# Editing a minibinder against a bacterial DUF3224 domain-containing protein

Target sequence: MRFSTRRRRESFAGRGPPTTTCCSPITDGGRPARQFTAARAGGADIHSSDSSFGSPGGGRNMKNVASSRFTIKSWEEKPYSEGQDLPKLTRAAVTKTFTGDIAGEGHVEYLMMYRSDGSATFVGLERVVGHVAGKAGSFVLQRTGIFENGVAKESYSVIPGSGTGELRSLRGEGTSALGHGTEHPLTLNYELG

Starting binder: QREDGLTVDQMKRQFPDQFEELLRLYREHGRDAARRFLRSKPQFFLGPDEIEEFLDDFERRYI

All statements about binding here rest on scoring the interfaces of predicted structures, so neither the structures nor the outcomes are measured.

## The binder's helices and the loop after helix 3

The first variant changes binder Glu21 to Asp in helix 2 and Phe37 to Leu in helix 3. The starting design has no reliable placement on the target, so neither old residue has a known partner. The variant scores about level with the start, which remains the running best. Shortening the acid and replacing the aromatic ring leave the placement unresolved.

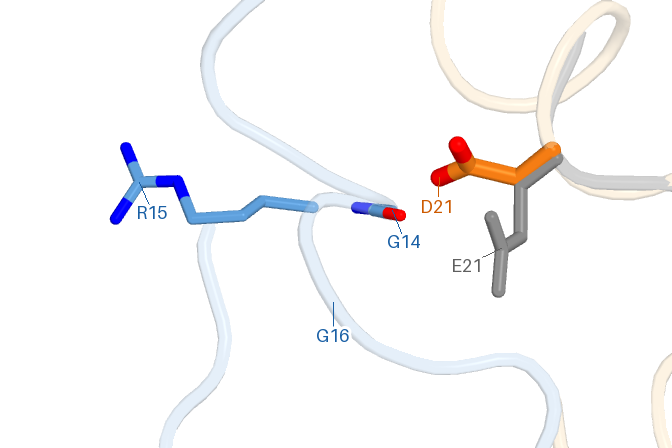
Glu21 to Asp, with the old side chain in gray, the new one in orange, and target Gly14, Arg15 and Gly16 in blue. Dashes in these pictures mark polar contacts in a single prediction; the text counts only contacts that most of the models share.

In the binder loop after helix 3, again with no dependable contacts to start from, the edits are Pro42 to Leu, Gln43 to Met and Phe45 to Met. This variant scores below the start. It finds no settled position either, so contacts cannot explain the loss.

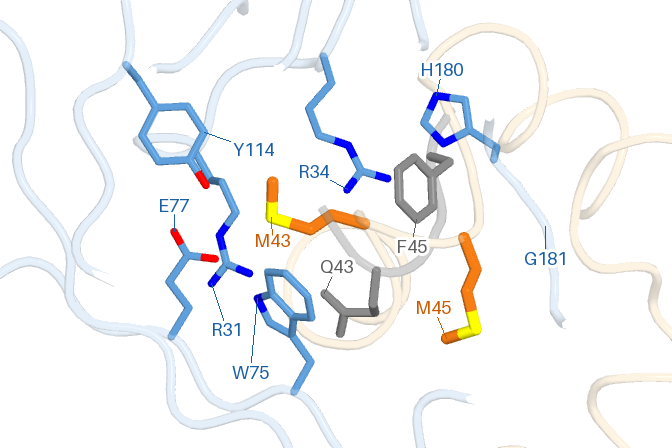
Gln43 to Met and Phe45 to Met, with target residues including Trp75, Tyr114 and His180.

Another variant pairs Gln10 to Ile in helix 1 with Pro42 to Tyr in the loop, both at positions without assignable partners. Predicted binding is weaker than for the start. The docking remains uncertain, and the effects of the two edits cannot be separated.

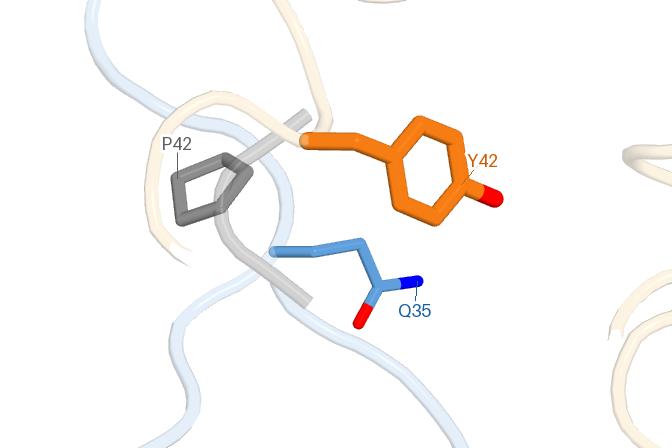
Pro42 to Tyr, shown with target Gln35.

## The binder's N-terminal loop

Near the binder's N terminus, Glu3 to Asn replaces an acid of unknown contacts with a shorter, neutral amide. The variant scores far above the start and becomes the running best. The binder now has a placement whose contacts can be read, yet Asn3 holds no consistent contact with the target. Removing the charge or changing the loop's conformational preferences may help, but the contacts do not explain the gain.

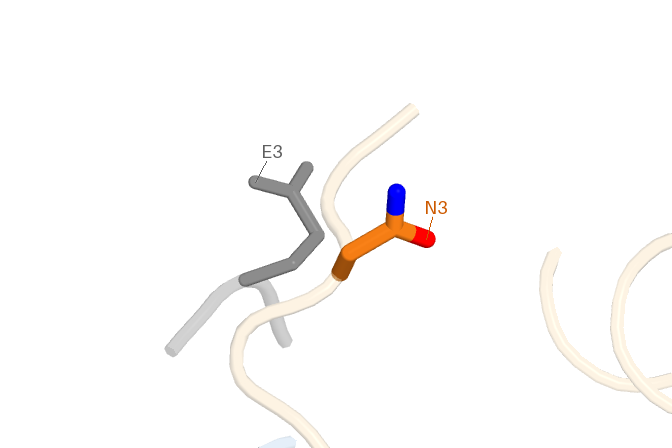
Glu3 to Asn, with no target residue near enough to draw.

With Asn3 carried forward, Gly5 to Ala adds a methyl group where the binder's glycine grazes target Gly181 and Thr182. The result scores below the running best. Ala5 brushes only Gly181, the binder shifts, and its Ser40 loses its packing against target Tyr114. A small change in this loop seems able to disturb another part of the interface, and Gly5 stays.

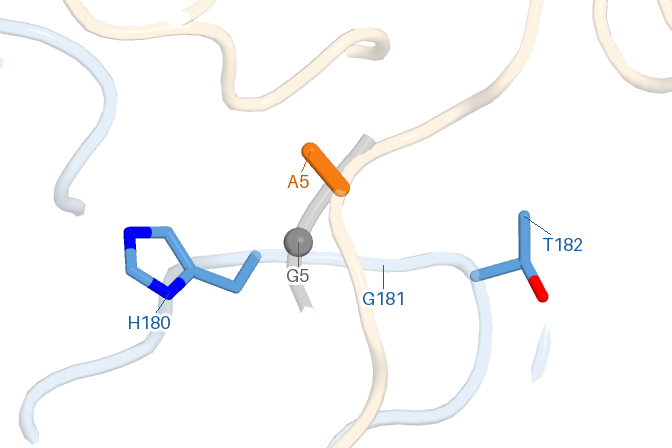
Gly5 to Ala beside target His180, Gly181 and Thr182.

Arg2 to Glu reverses the charge of a binder residue in glancing contact with target His180. Predicted binding is essentially unchanged, and the edit is not kept. Glu2 has no regular partner, and the binder moves enough for its Ser40 to come away from target Gly118. The arginine's light contact probably contributes little.

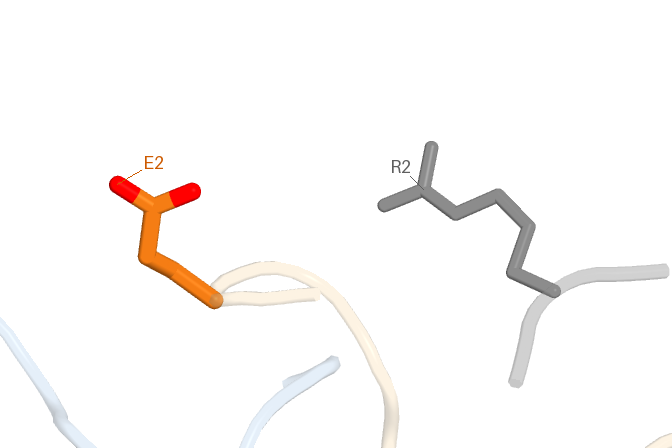
Arg2 to Glu, with no target residue within drawing range.

## Around target Trp75, Tyr114 and Phe147

The next variant combines Asp17 to Lys in helix 2 with Ser40 to Ala at the end of helix 3. Binder Asp17 has no persistent target contact, while Ser40 rests against target Tyr114 and Gly118. The pair scores above the running best, and both edits are carried forward. In a shifted pose, Ala40 packs against the same two residues, and Lys17 has no steady partner. A methyl group may suit the tyrosine ring better than a hydroxyl, which costs energy to take out of water, but the charge reversal could also contribute.

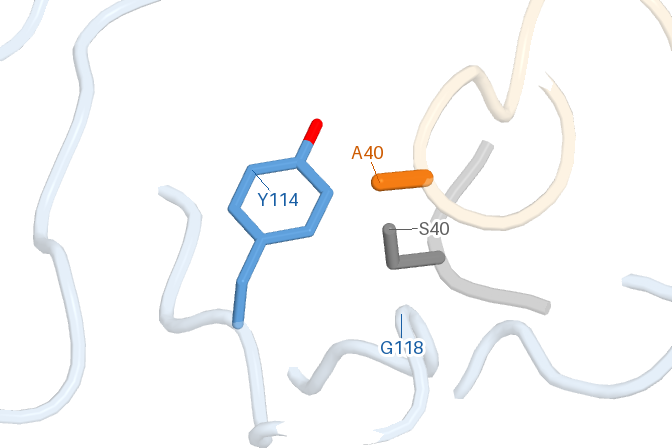
Ser40 to Ala next to target Tyr114 and Gly118.

Binder Gln43, in the loop after helix 3, lies against target Trp75. With the single edit Gln43 to Asp, the design is predicted to bind far more weakly, and it no longer docks in a reliable way. Glutamine can lay its methylenes and neutral amide along an indole ring. Aspartate probably lacks the reach, and it brings a charge to a largely nonpolar surface.

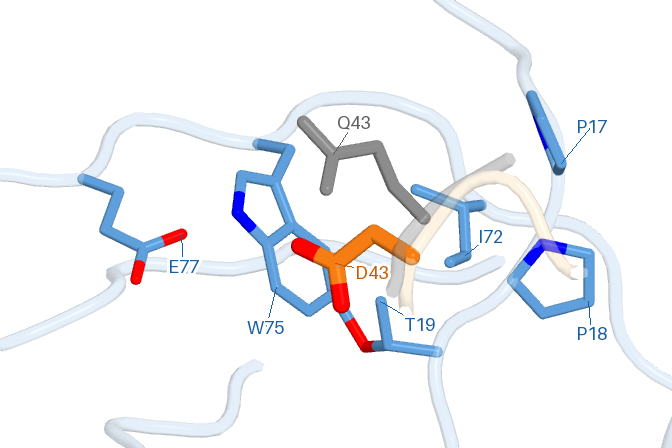
Gln43 to Asp, with target residues including Ile72, Trp75 and Glu77.

Asn3 to Arg comes together with Ala40 to Ser. Binder Asn3 has no fixed partner at this stage, and Ala40 sits against target Tyr114 and Gly118. This combination scores below the running best. The pose moves, Arg3 finds no lasting contact, and Ser40 only skims the two residues that alanine packed against. That fits a preference for alanine at position 40, although the arginine may share the blame.

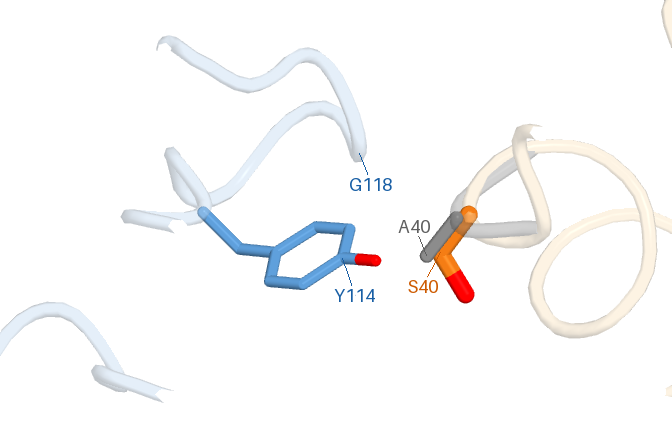
Ala40 to Ser, with target Tyr114 and Gly118.

Two binder loop residues with marginal contacts change next: Phe15 to Leu, beside target Trp75, and Lys41 to Tyr, beside target Phe147. The variant falls far below the running best, and its placement becomes uncertain. Such slight contacts hardly account for so large a loss. Either residue might help shape the binder's own surface, but the pair does not show which.

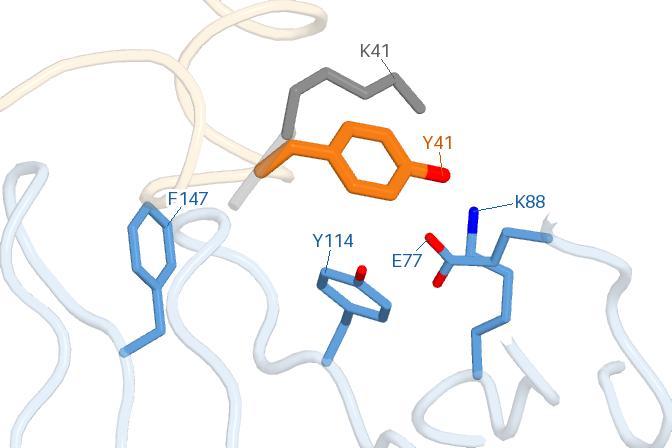
Lys41 to Tyr among target Glu77, Lys88, Tyr114 and Phe147.

Pro42 to Phe and Phe44 to Leu move an aromatic ring along the binder loop. Pro42 nestles among target Trp75, Tyr114 and Phe147, whereas Phe44 makes no sustained contact with the target. Much weaker binding is predicted, and no trustworthy pose remains. Phenylalanine may be too large for the space that proline fills, though the edit at position 44 could also unsettle the loop.

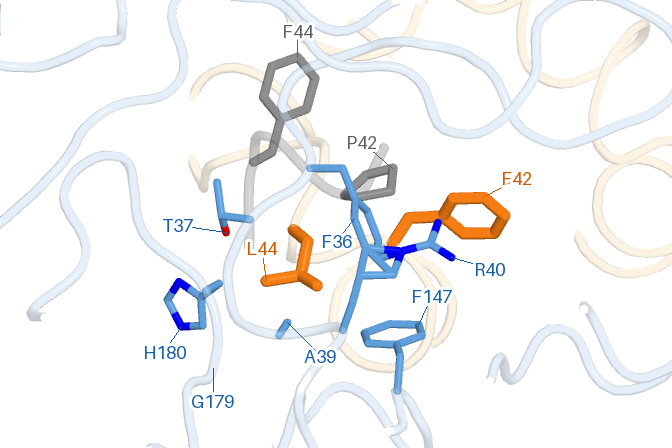
Pro42 to Phe and Phe44 to Leu, with target residues including Phe147, Gly179 and His180.

Pro42 to Leu, made alone, changes that same contact with the target's three aromatic residues. It scores far below the running best and leaves the binder without a defined position. Here the loss belongs to one position, and hydrophobic character is evidently not enough. Proline offers a compact ring that stacks well on aromatics, and it also restrains the backbone. Either property may matter, which fits the losses in all the earlier variants carrying leucine, tyrosine or phenylalanine here.

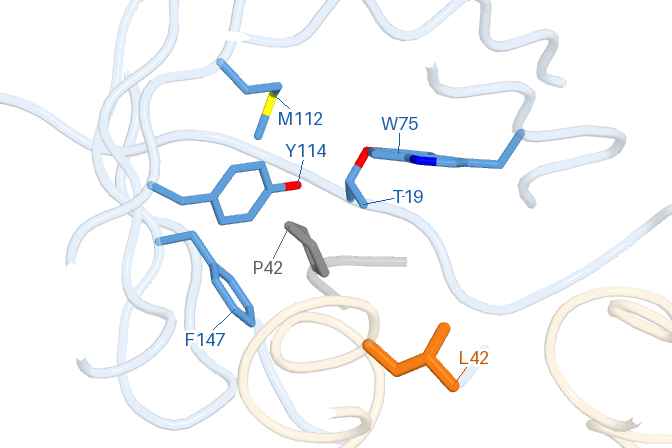
Pro42 to Leu, with target residues including Trp75, Met112, Tyr114 and Phe147.

## Target Leu178 to His184 and the neighbouring contacts

Leu6 to Met alters a binder loop residue that just reaches target Thr182, while Ala40 to Leu enlarges the one against target Tyr114 and Gly118. Together they score far below the running best. The binder shifts, with Met6 packing against Thr182 and Leu40 keeping Tyr114 but losing Gly118. The likeliest reading is that leucine is too bulky for the close approach alanine allows, although methionine is not cleared. A fuller contact at one position does not guarantee a better interface.

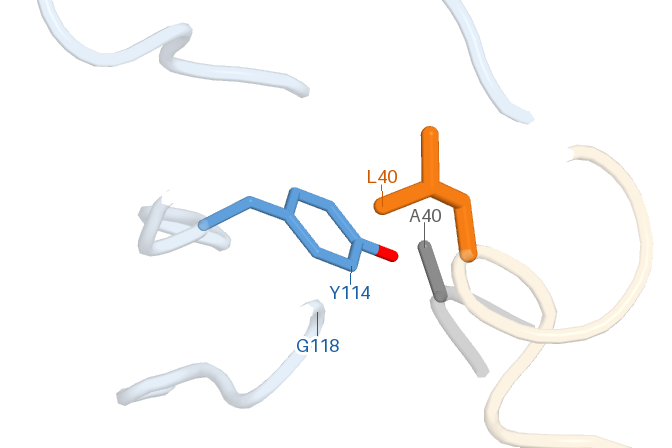
Ala40 to Leu beside target Tyr114 and Gly118.

Three edits then fall in the loop after helix 3: Lys41 to Phe, Phe45 to Ser and Leu46 to Asn. Binder Phe45 lies against target Leu178, Gly179 and His184. Lys41 lightly meets target Phe147, and Leu46 grazes target Asn149 and Gly150. The variant is predicted to bind far more weakly and cannot be placed with any assurance. Loss of the Phe45 ring is the natural suspect, since serine cannot cover the same surface, but no variant tests that edit alone.

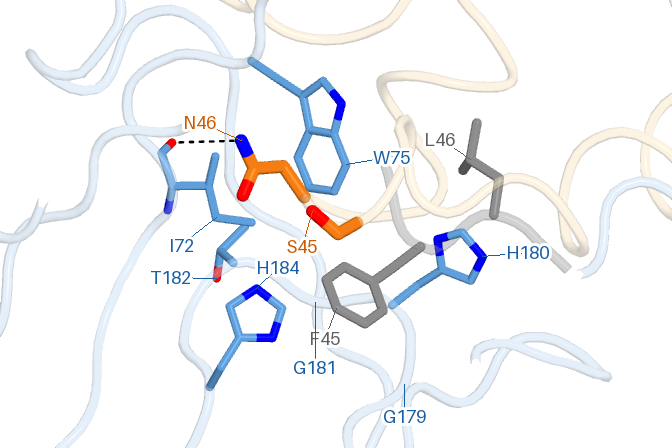
Phe45 to Ser and Leu46 to Asn, with target residues including Gly179, His180 and His184.

Back in the binder's N-terminal loop, the edits are Arg2 to Asn, Gly5 to Ala and Leu6 to Ile. In the running best, Arg2 has no stable partner, Gly5 skims target His180, Gly181 and Thr182, and Leu6 brushes Thr182. The variant scores above the running best and takes its place, with all three edits kept. The pose adjusts: Ile6 packs against Thr182, Ala5 lightly meets His180 and Gly181, and Asn2 has no regular contact.

Isoleucine branches close to the backbone, which may steady the loop and help it fit against the threonine, but the credit cannot be divided. Ala5 scored below glycine when tried alone in an earlier design, so either its effect depends on its surroundings or the other edits outweigh it.

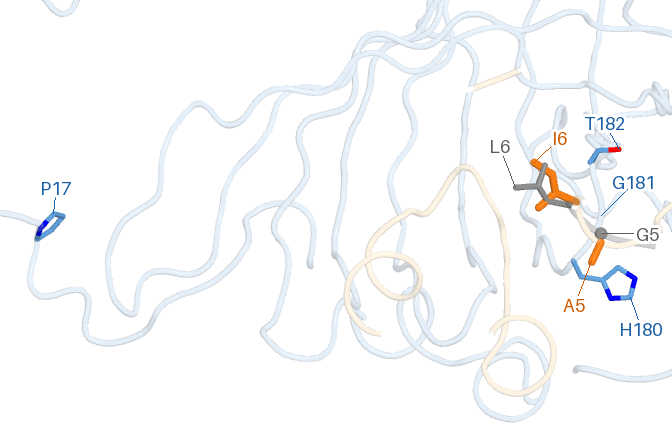
Gly5 to Ala and Leu6 to Ile, with target Pro17, His180, Gly181 and Thr182.

## The target backbone at Trp75

Gln18 to Arg in helix 2 is paired with Lys41 to Gly. Binder Gln18 forms a hydrogen bond to the backbone of target Trp75, and Lys41 makes slight contact with target Phe147. Predicted binding is weaker than for the running best. Arg18 keeps no steady hold on the target, while Gly41 still grazes Phe147. The lost hydrogen bond is a plausible cause, though glycine could also loosen the loop just before binder Pro42.

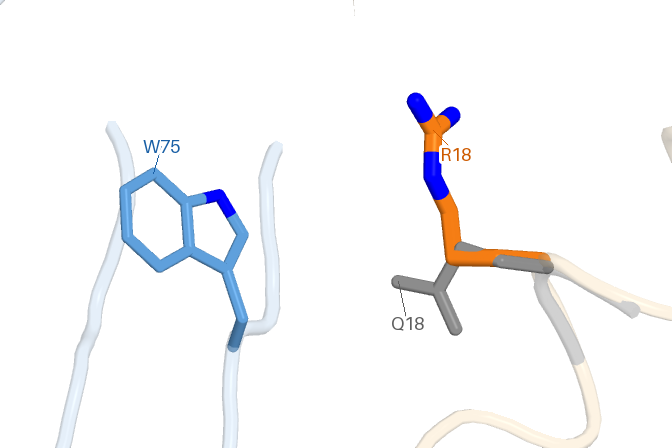
Gln18 to Arg, shown with target Trp75.

## The whole interface

The best design overall carries Arg2 to Asn, Glu3 to Asn, Gly5 to Ala, Leu6 to Ile, Asp17 to Lys and Ser40 to Ala. It scores far above the start, and its interface is predicted with confidence.

Final binder: QNNDAITVDQMKRQFPKQFEELLRLYREHGRDAARRFLRAKPQFFLGPDEIEEFLDDFERRYI

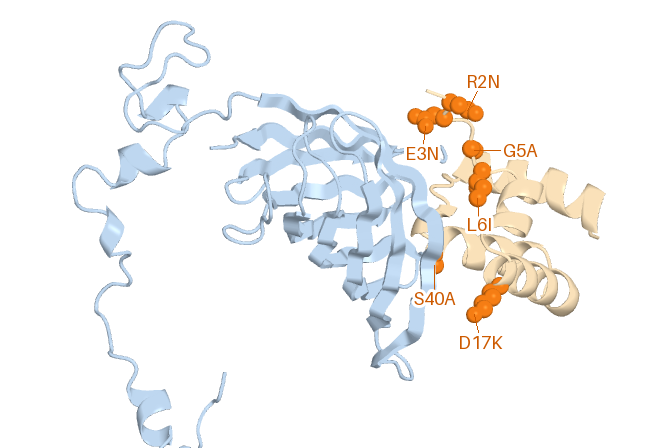
The final complex, with the target in pale blue, the binder in pale orange, and side chains that differ from the start as orange spheres.

Two binder residues that had no steady partner when introduced have one in this model. Asn3 makes a backbone hydrogen bond to target His180 and packs against Gly181, and Lys17 forms a salt bridge with target Glu76. Among the unchanged binder residues, Phe15 rests on target Ile72, Pro48 meets target Asn149, and Glu50 packs against target His180 and hydrogen bonds to it. No variant tests Pro48 or Glu50.

The predictions favor a binder that fits closely against the target's Trp75, Tyr114 and Phe147, using proline at position 42 and the neutral reach of glutamine at 43. They also favor asparagine over glutamate at position 3. Single edits support all three choices. With less certainty, because the edits came in groups, they favor a small nonpolar residue at 40, an aromatic ring at 45 against target Leu178 and His184, isoleucine at 6 against target Thr182, a positive charge at 17 near target Glu76, and glutamine at 18 to bond with the target backbone.

The predictions argue against replacing the binder's Pro42, even with another hydrophobic residue, and against putting a short acid at 43. More tentatively, they disfavor adding bulk at 40, removing the rings at 15 and 45, or replacing Lys41.